# A nanobody against the Hungatella bS18 acetyltransferase

An arginine projects from a strand of the Hungatella [ribosomal protein bS18]-alanine N-acetyltransferase, offering a binder both a flat surface to pack against and a set of hydrogen-bond donors. The site around it was the target for a series of variants of a 123-residue nanobody. All structures and binding outcomes here were computed, and none was measured.

Target sequence: MLREMIPETDMDCVAEMETQCFSDPWTPEMILDSHRTGLDTWLILEEEDEASGYCVFRTIAGEAELLRIGVRPPLRGLGYGKKLMDGVVENSRKNGVTAITLEVREGNTPARSLYKSYGFKEECLRSDYYRDPKEDAVIMWNREISNIYH

Starting nanobody: AVQLQASGGGFVQPGGSLRLSCAASGFTASSYIIGWFRQAPGKEREFVSAIRWGDGKTYYADSVKGRFTISRDNSKNTVYLQMNSLRAEDTATYYCAAWPSVLDGLPGPKYYWGQGTQVTVSS

Co-folded model of the target and the binder:
């Protein structure tokens, strides 16, 4: 089940998932500041009464940026990344978003494959964008979100 | 450190105009999206307008389309918000904000906020 984050009750859970998923986790202060802008949508995936993953995307006047998507490492490979992406796409369509962009580590083949299955295309590469370890980012776009009637 | 200085607020009658300025320092403007939010007393802060430095694309909330125009001066790292046909509901504290553009490869989701400038629209 996908639901929106409630900072007062979910902050510890989301911060924990950040540290499990990323070598450079966002701090609780950054997460709260993001939520308070009203531009950033935070979704939590709950399965079996447990928070299994989350995502955050920023929407400005019809364009969205997928900023984070994470599934707890022991729960990967169960289709949860797809459930999170379904939520991103569905929310974006309901809010009139026409294009979504993201960045992903070049070596993250599973995530790149997932995004391609949602119609994202690899458009450019940013040298040494990521740290710990240093790694290039692949910039991907889906520019046809609004053209899909479902 | 990234710093944003907002100015140009004031008192104006309905139908009048104001021009807000946001001077940015501490980063290259090409790396950021710079925009405006506003907050009326007792209400949540809401998005008004933004400009993406990498390609100059502009964004507007529906409530201000056709009345407000955002622009930039690259030589001064300054963003302007021209507000025309002002209404009482535009009364708010206006905040300039900057955040990373994904296209420019800056790390982190951090928003930088300027001090507010008051806009009051009243008869």
């Amino acid at each position: 089940m996908l639901r929106e984050m409630i900072p007062e009750t979910d902050m510890d859970c989301v911060a924990e998932m950040e540290t499990q998923c990323f070598s450079d986790p966002w701090t609780p202060e950054m997460i709260l500041d993001s939520h308070r802008t009203g531009l950033d949508t935070w979704l939590i995936l709950e399965e079996e009464d447990e928070a299994s993953g989350y995502c955050v995307f920023r929407t400005i006047a019809g364009e969205a940026e997928l900023l984070r998507i994470g599934v707890r490492p022991p729960l990967r490979g169960l289709g949860y990344g797809k459930k999170l992406m379904d939520g991103v796409v569905e929310n974006s369509r309901k809010n009139g978003v026409t294009a979504i962009t993201l960045e992903v580590r070049e070596g993250n083949t599973p995530a790149r494959s997932l995004y391609k299955s949602y119609g994202f295309k690899e458009e450019c590469l940013r040298s040494d964008y990521y740290r710990d370890p240093k790694e290039d980012a692949v910039i991907m776009w889906n520019r046809e979100i609004s053209n899909i009637y479902h | 450190a990234v710093q944003l200085q907002a100015s140009g607020g004031g008192f104006v009658q309905p139908g009048g105009s104001l021009r807000l300025s946001c001077a940015a320092s501490g980063f290259t403007a090409s790396s950021y999206i710079i925009g405006w939010f506003r907050q009326a007393p007792g209400k949540e802060r809401e998005f008004v307008s933004a400009i993406r430095w990498g390609d100059g694309k502009t964004y507007y909330a529906d409530s201000v389309k056709g009345r407000f125009t955002i622009s930039r001066d690259n030589s001064k790292n300054t963003v302007y918000l021209q507000m025309n046909s002002l209404r009482a509901e535009d009364t708010a504290t206006y905040y300039c904000a900057a955040w990373p553009s994904v296209l420019d490869g800056l790390p982190g989701p951090k928003y930088y906020w300027g001090q507010g400038t008051q806009v009051t629209v009243s008869s």

Numbering runs sequentially along each chain, without an antibody scheme. Initially, the binder's CDR3 residues Trp99 and Tyr111 lay against that arginine, Arg58, while the intervening loop reached target Arg126 and Tyr129. Framework Phe37 and Phe47, with CDR2 Tyr59, covered a patch formed by target Leu39, Ile60 and Ala61.

## CDR3 and the surroundings of target Arg58

The first design changed glycine 108 to tyrosine, proline 109 to phenylalanine and tyrosine 111 to glutamine. This form was predicted to perform far worse than the start. No reliable pose emerged, so the cause was uncertain, although the edits removed the tyrosine that had hydrogen-bonded to target Asp40 and Arg58.

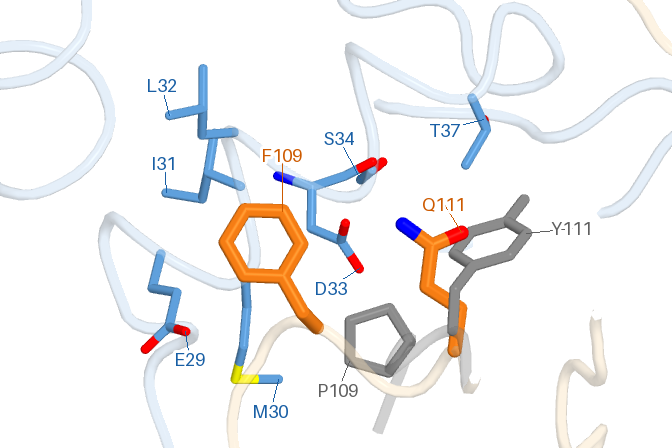
Tyrosine 111 to glutamine and proline 109 to phenylalanine, overlaid on the earlier pose near target Met30, Ser34 and Thr37, with old side chains gray, new ones orange and target residues blue. Dashes in these pictures mark polar contacts in a single prediction; only those that persist from model to model count as bonds in the text.

With leucine 103 to glycine, glycine 108 to valine and proline 109 to glycine in place, modelled binding was stronger than the start's, making this the current lead. Gly103 kept a backbone hydrogen bond to target Arg126 and added one to Glu103. Val108 settled against target Leu67, while Gly109 largely gave up the packing on target Trp26. Elsewhere, binder Val102 gained contact with target Thr101 and Leu102, and framework Trp113 bonded to target Asp33.

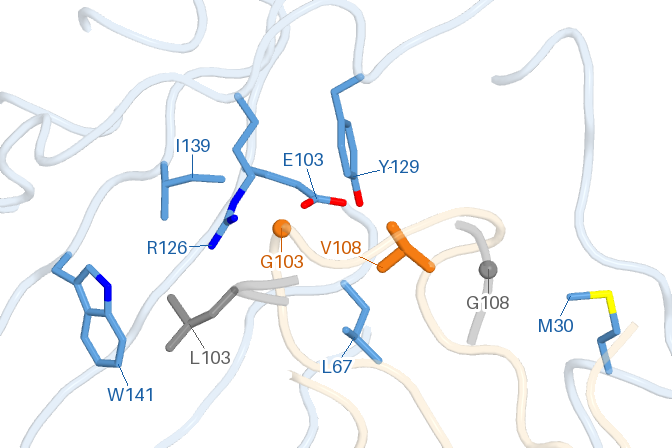
Leucine 103 to glycine and glycine 108 to valine, with target Leu67, Glu103 and Arg126.

Next came lysine 57 to glycine in CDR2, with serine 101 to aspartate and glycine 105 to tyrosine. Predicted binding deteriorated sharply versus the current lead, and the binder could not be placed confidently. All three original residues had only grazed the target. Repulsion between the new aspartate and target Glu65 was one possible cause.

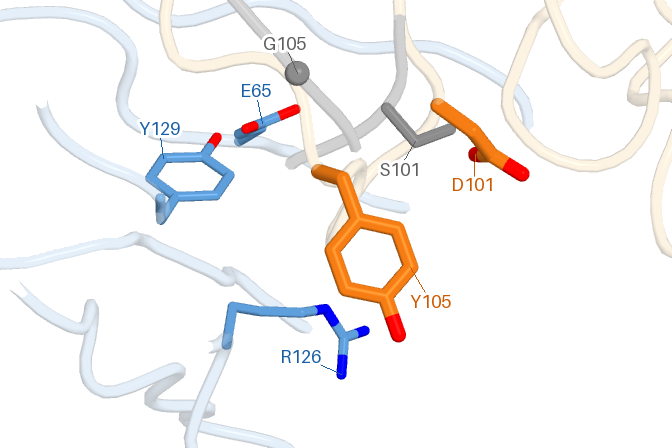
Glycine 105 to tyrosine and serine 101 to aspartate, with target Glu65, Arg126 and Tyr129.

Against the current lead, tyrosine 111 to asparagine alone was predicted to lose heavily. The tyrosine had packed among target Ser34, Thr37, Asp40 and Arg58, hydrogen-bonding to all but the serine. The variant had no dependable pose; asparagine was presumably too short to replace the ring and its hydroxyl.

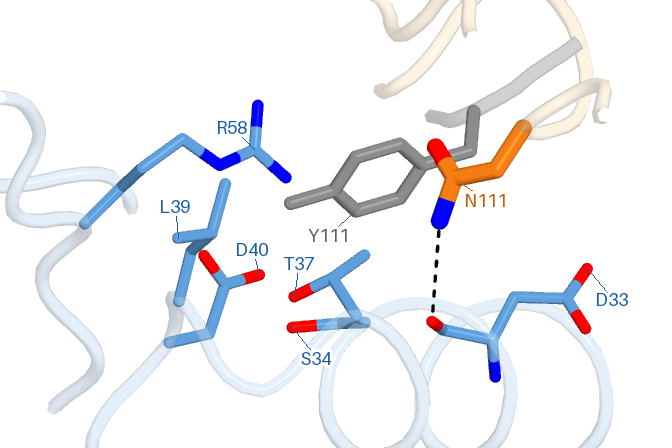
Tyrosine 111 to asparagine, with target Ser34, Thr37, Asp40 and Arg58.

## The middle of CDR3

For the aspartate 104 to serine variant, expected binding was far stronger, and it became the current lead. Either residue only brushed target Tyr129, so direct contact did not explain the gain. New backbone hydrogen bonds did link binder Pro100 to target Arg58 and binder Gly103 to target Tyr129, suggesting that the small, neutral serine let the loop seat better.

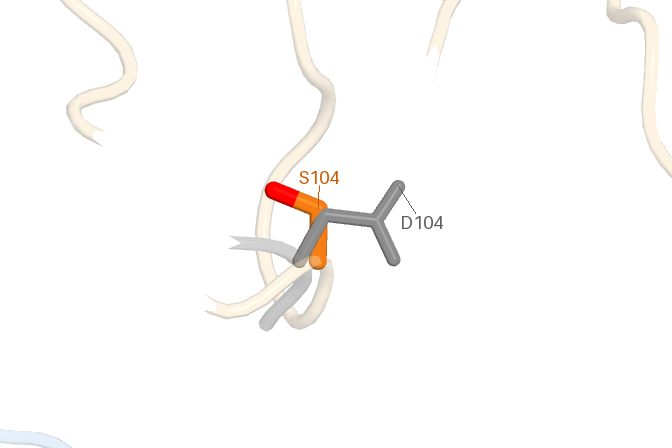
Aspartate 104 to serine, with no target residue close enough to draw.

The design combining tyrosine 59 to phenylalanine, glycine 103 to threonine and glycine 105 to alanine was predicted to perform far worse than the current lead. Phe59 preserved its packing, but Thr103 lost the backbone bonds to target Glu103 and Tyr129, and Ala105 lost its own to Tyr129. Backbone bonds to target Arg58 also disappeared. The loop may have needed conformations that glycine adopts most easily.

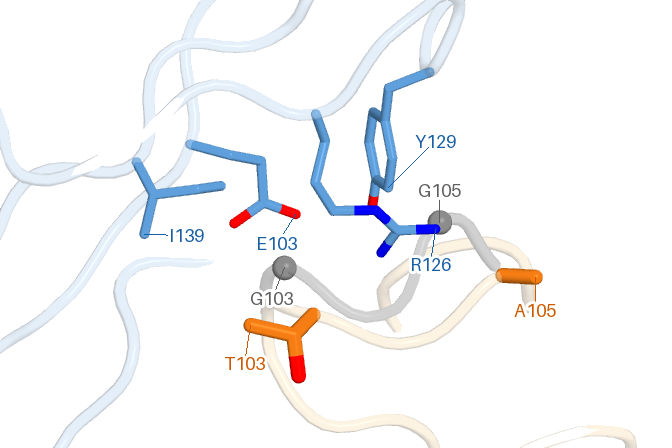
Glycine 103 to threonine and glycine 105 to alanine, with target Glu103, Arg126 and Tyr129.

With valine 102 to isoleucine, computed binding was about the same, and the current lead stayed. Isoleucine kept the backbone bond to target Glu65 and the packing along the strands, and also reached target Leu67 and Ile139. Binder Phe47, however, slipped off target Ile60. The extra carbon seemed to fit without net benefit.

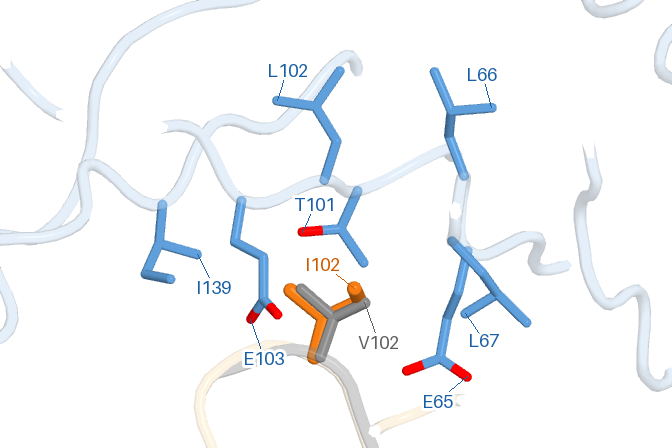
Valine 102 to isoleucine, with target Glu65, Leu67 and Ile139.

Changing glycine 103 to leucine on its own made predicted binding deteriorate versus the current lead. Like threonine, leucine retained the backbone bond to target Arg126 but lost those to Glu103 and Tyr129. This isolated the value of glycine, which probably let the main chain approach the target closely.

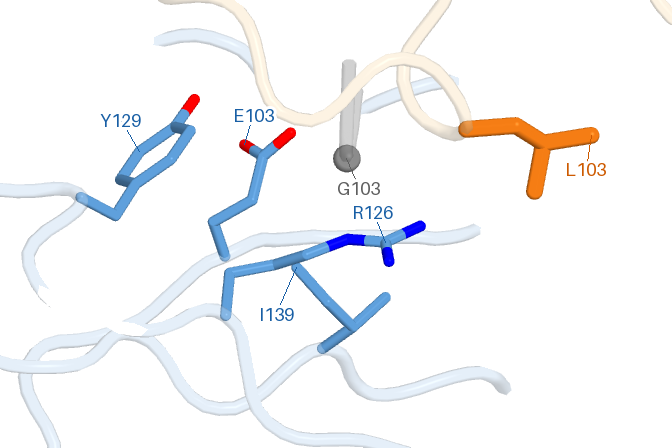
Glycine 103 to leucine, with target Glu103, Arg126 and Tyr129.

## The aromatics around target Leu39 and Ile60

Against the current lead, tryptophan 99 to tyrosine likely lost on binding, by the prediction. Tyrosine still lay against target Arg58 and Ile60 but no longer reached Leu39. The broader indole apparently spanned this largely nonpolar surface better.

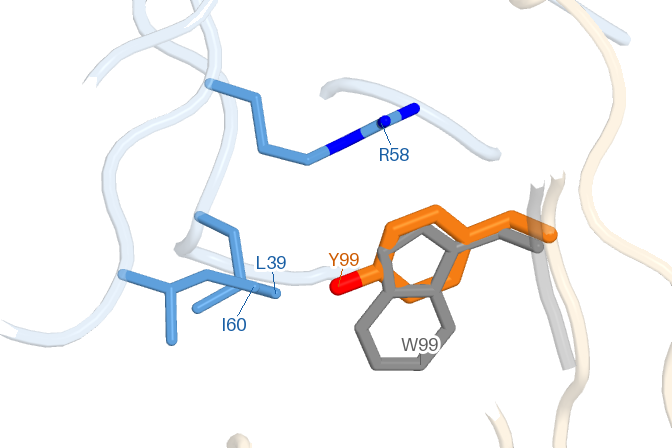
Tryptophan 99 to tyrosine, with target Leu39, Arg58 and Ile60.

For tyrosine 59 to leucine, glycine 109 to glutamine and tyrosine 111 to leucine together, expected binding was far weaker than the current lead's. Leu59 held its contacts and Gln109 gained packing on target Trp26 and Met30. Leu111, though, retained only target Thr37, forfeiting the hydrogen bonds to Asp40 and Arg58. Given the asparagine result, that was the likeliest source of damage.

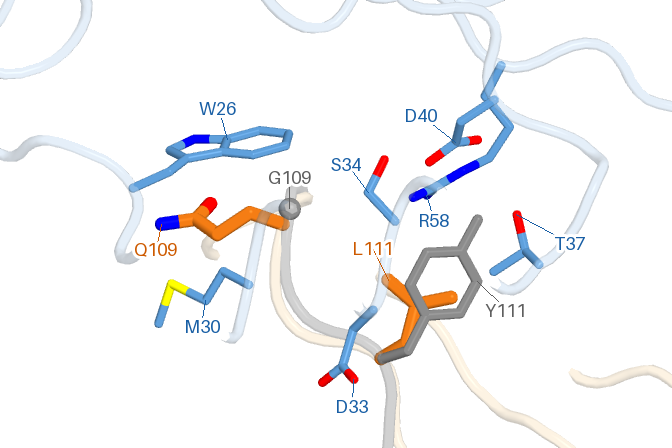
Tyrosine 111 to leucine and glycine 109 to glutamine, with target Trp26, Met30, Asp40 and Arg58.

The form carrying only tyrosine 59 to leucine was predicted to perform worse than the current lead. Here leucine touched target Ile60 but not Ala61, and binder Phe47 lost its contact with Ile60. A flat ring may cover this patch better than a branched chain.

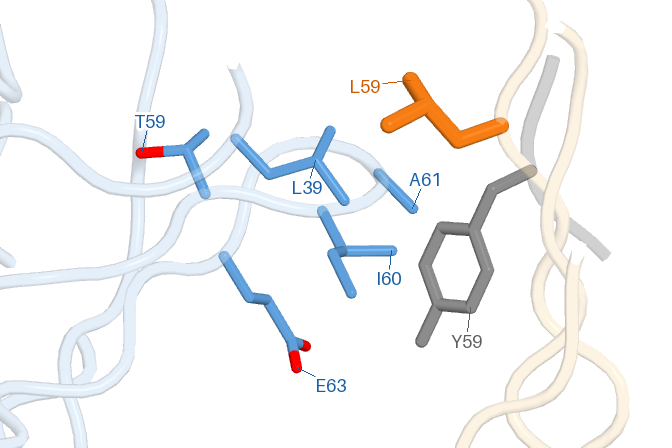
Tyrosine 59 to leucine, with target Ile60 and Ala61.

## The strands bearing target Glu65 and Glu103

With tyrosine 59 to methionine, valine 102 to arginine and glycine 105 to phenylalanine in place, modelled binding was far weaker than the current lead's. Met59 preserved its packing. Arg102 might have seemed suited to target Glu65 and Glu103, yet it lost both and kept only Thr101. Phe105 traded a backbone bond to target Tyr129 for packing on Arg126, and other loop bonds vanished, suggesting that the added bulk displaced CDR3.

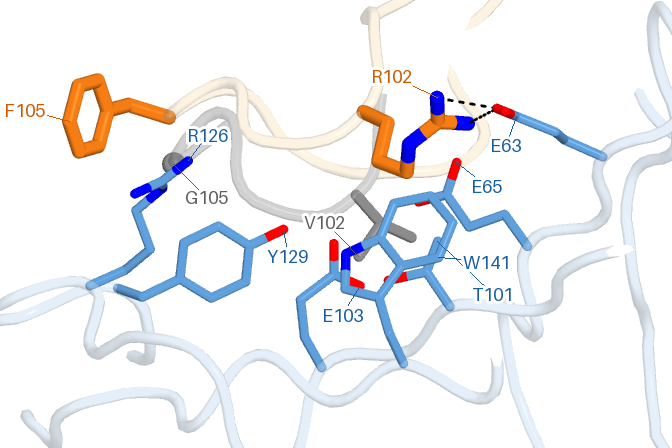
Valine 102 to arginine and glycine 105 to phenylalanine, with target Glu65, Thr101 and Arg126.

Another design joined valine 102 to isoleucine, glycine 103 to leucine and valine 108 to glycine. Predicted binding fell below the current lead's. Leu103 exchanged its backbone bonds for contact with target Trp141, and Gly108 lost the packing on target Leu67 and the bond to Arg58. New interactions, including a bond from binder Ser101 to target Glu65, apparently did not compensate.

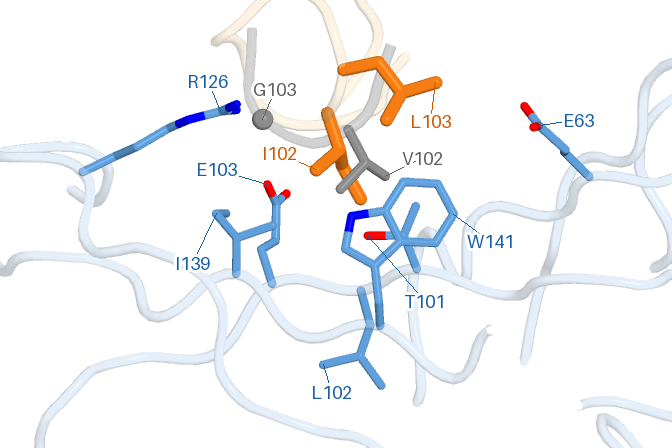
Valine 102 to isoleucine and glycine 103 to leucine, with target Glu103, Arg126 and Trp141.

## The face of the target helix

Against the current lead, serine 30 to asparagine, proline 100 to alanine and glycine 109 to leucine together made a predicted winner, and all three were carried forward. Where glycine had skimmed the surface, Leu109 nestled against target Trp26, Met30, Ser34 and Trp42, a mostly hydrophobic cluster. Ala100 kept the backbone bond to target Arg58, and position 30 in CDR1 made no lasting contact before or after. Leucine was the plausible contributor, but no design isolated it.

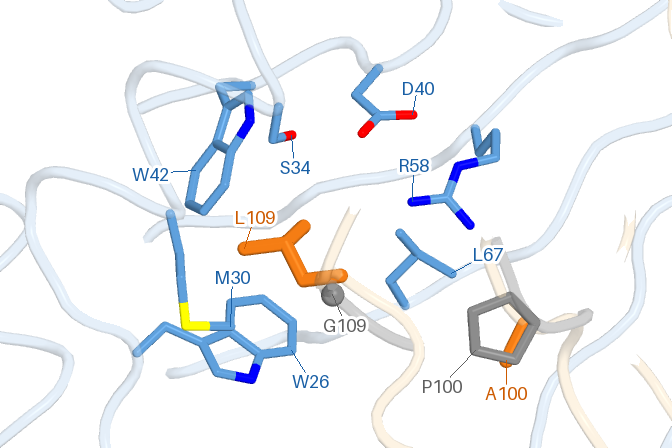
Glycine 109 to leucine and proline 100 to alanine, with target Trp26, Met30, Trp42 and Arg58.

For tryptophan 99 to glutamine, valine 102 to histidine and leucine 109 to tryptophan, expected binding was far weaker than the current lead's. Without a trustworthy pose, blame could not be assigned. The edits made two packing residues more polar and put a much larger one where leucine had fitted.

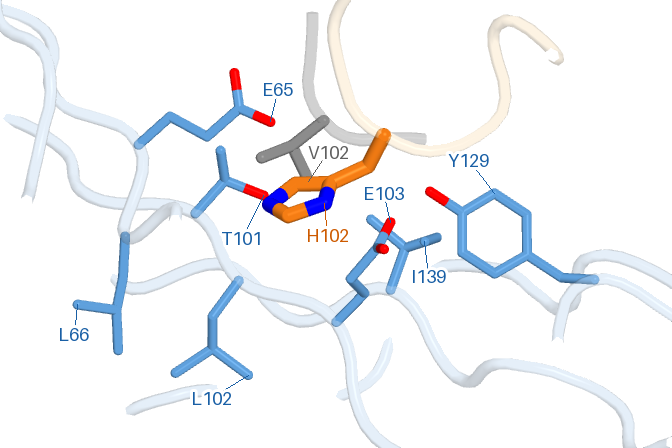
Valine 102 to histidine, with target Glu65, Thr101, Leu102 and Glu103.

The design with tyrosine 59 to tryptophan, glycine 105 to tyrosine and tyrosine 111 to phenylalanine was predicted to perform worse than the current lead. Trp59 kept its contacts, while Tyr105 replaced a backbone bond to target Tyr129 with packing on Arg126 and Tyr129 and a bond to the backbone of target Ser127. Phe111 still lay against target Arg58 but, lacking a hydroxyl, bonded to neither it nor Asp40, which may have contributed to the decline.

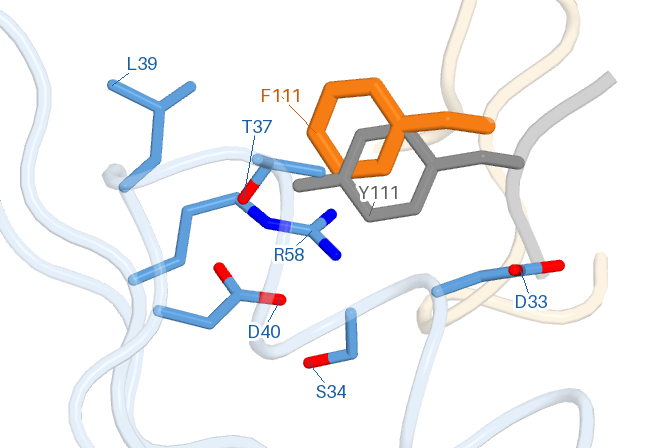
Tyrosine 111 to phenylalanine, with target Thr37, Leu39, Asp40 and Arg58.

## The whole interface

The best design, predicted to bind far better than the start, carried serine 30 to asparagine, proline 100 to alanine, leucine 103 to glycine, aspartate 104 to serine, glycine 108 to valine and proline 109 to leucine.

Final nanobody: AVQLQASGGGFVQPGGSLRLSCAASGFTANSYIIGWFRQAPGKEREFVSAIRWGDGKTYYADSVKGRFTISRDNSKNTVYLQMNSLRAEDTATYYCAAWASVGSGLPVLKYYWGQGTQVTVSS

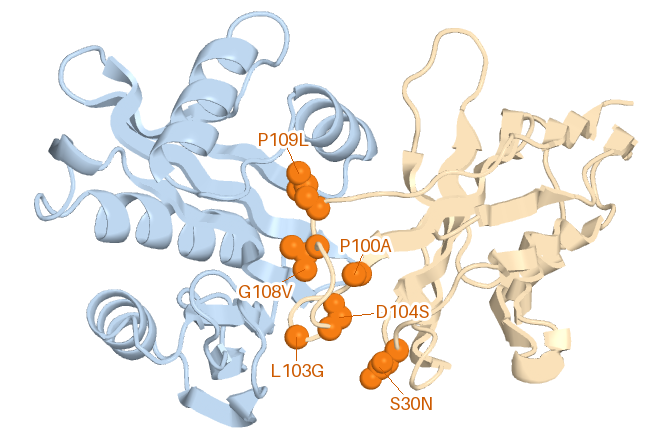
The final complex, with the target pale blue, the binder pale orange and side chains that differ from the start as orange spheres.

The predictions favor a binder that surrounds target Arg58 with a broad tryptophan at 99, backbone hydrogen bonds from 100 and 108, and a tyrosine at 111 that also bonds to target Asp40. They favor medium-sized hydrophobic side chains nearby: valine or isoleucine at 102 on the strands and, judging only from combined edits, valine at 108 on target Leu67 and leucine at 109 beside the helix. Binder Phe37, Phe47 and Tyr59 cover the patch around target Leu39 and Ile60, while binder Trp113 rests on the helix.

In the middle of CDR3, the preference is for small residues whose backbone can bond to target Glu103, Arg126 and Tyr129: glycine at 103, serine over aspartate at 104, and probably glycine at 105. The predictions argue against shrinking the aromatics at 59, 99 or 111, adding a side chain at 103 and, less certainly, placing a large polar residue at 102.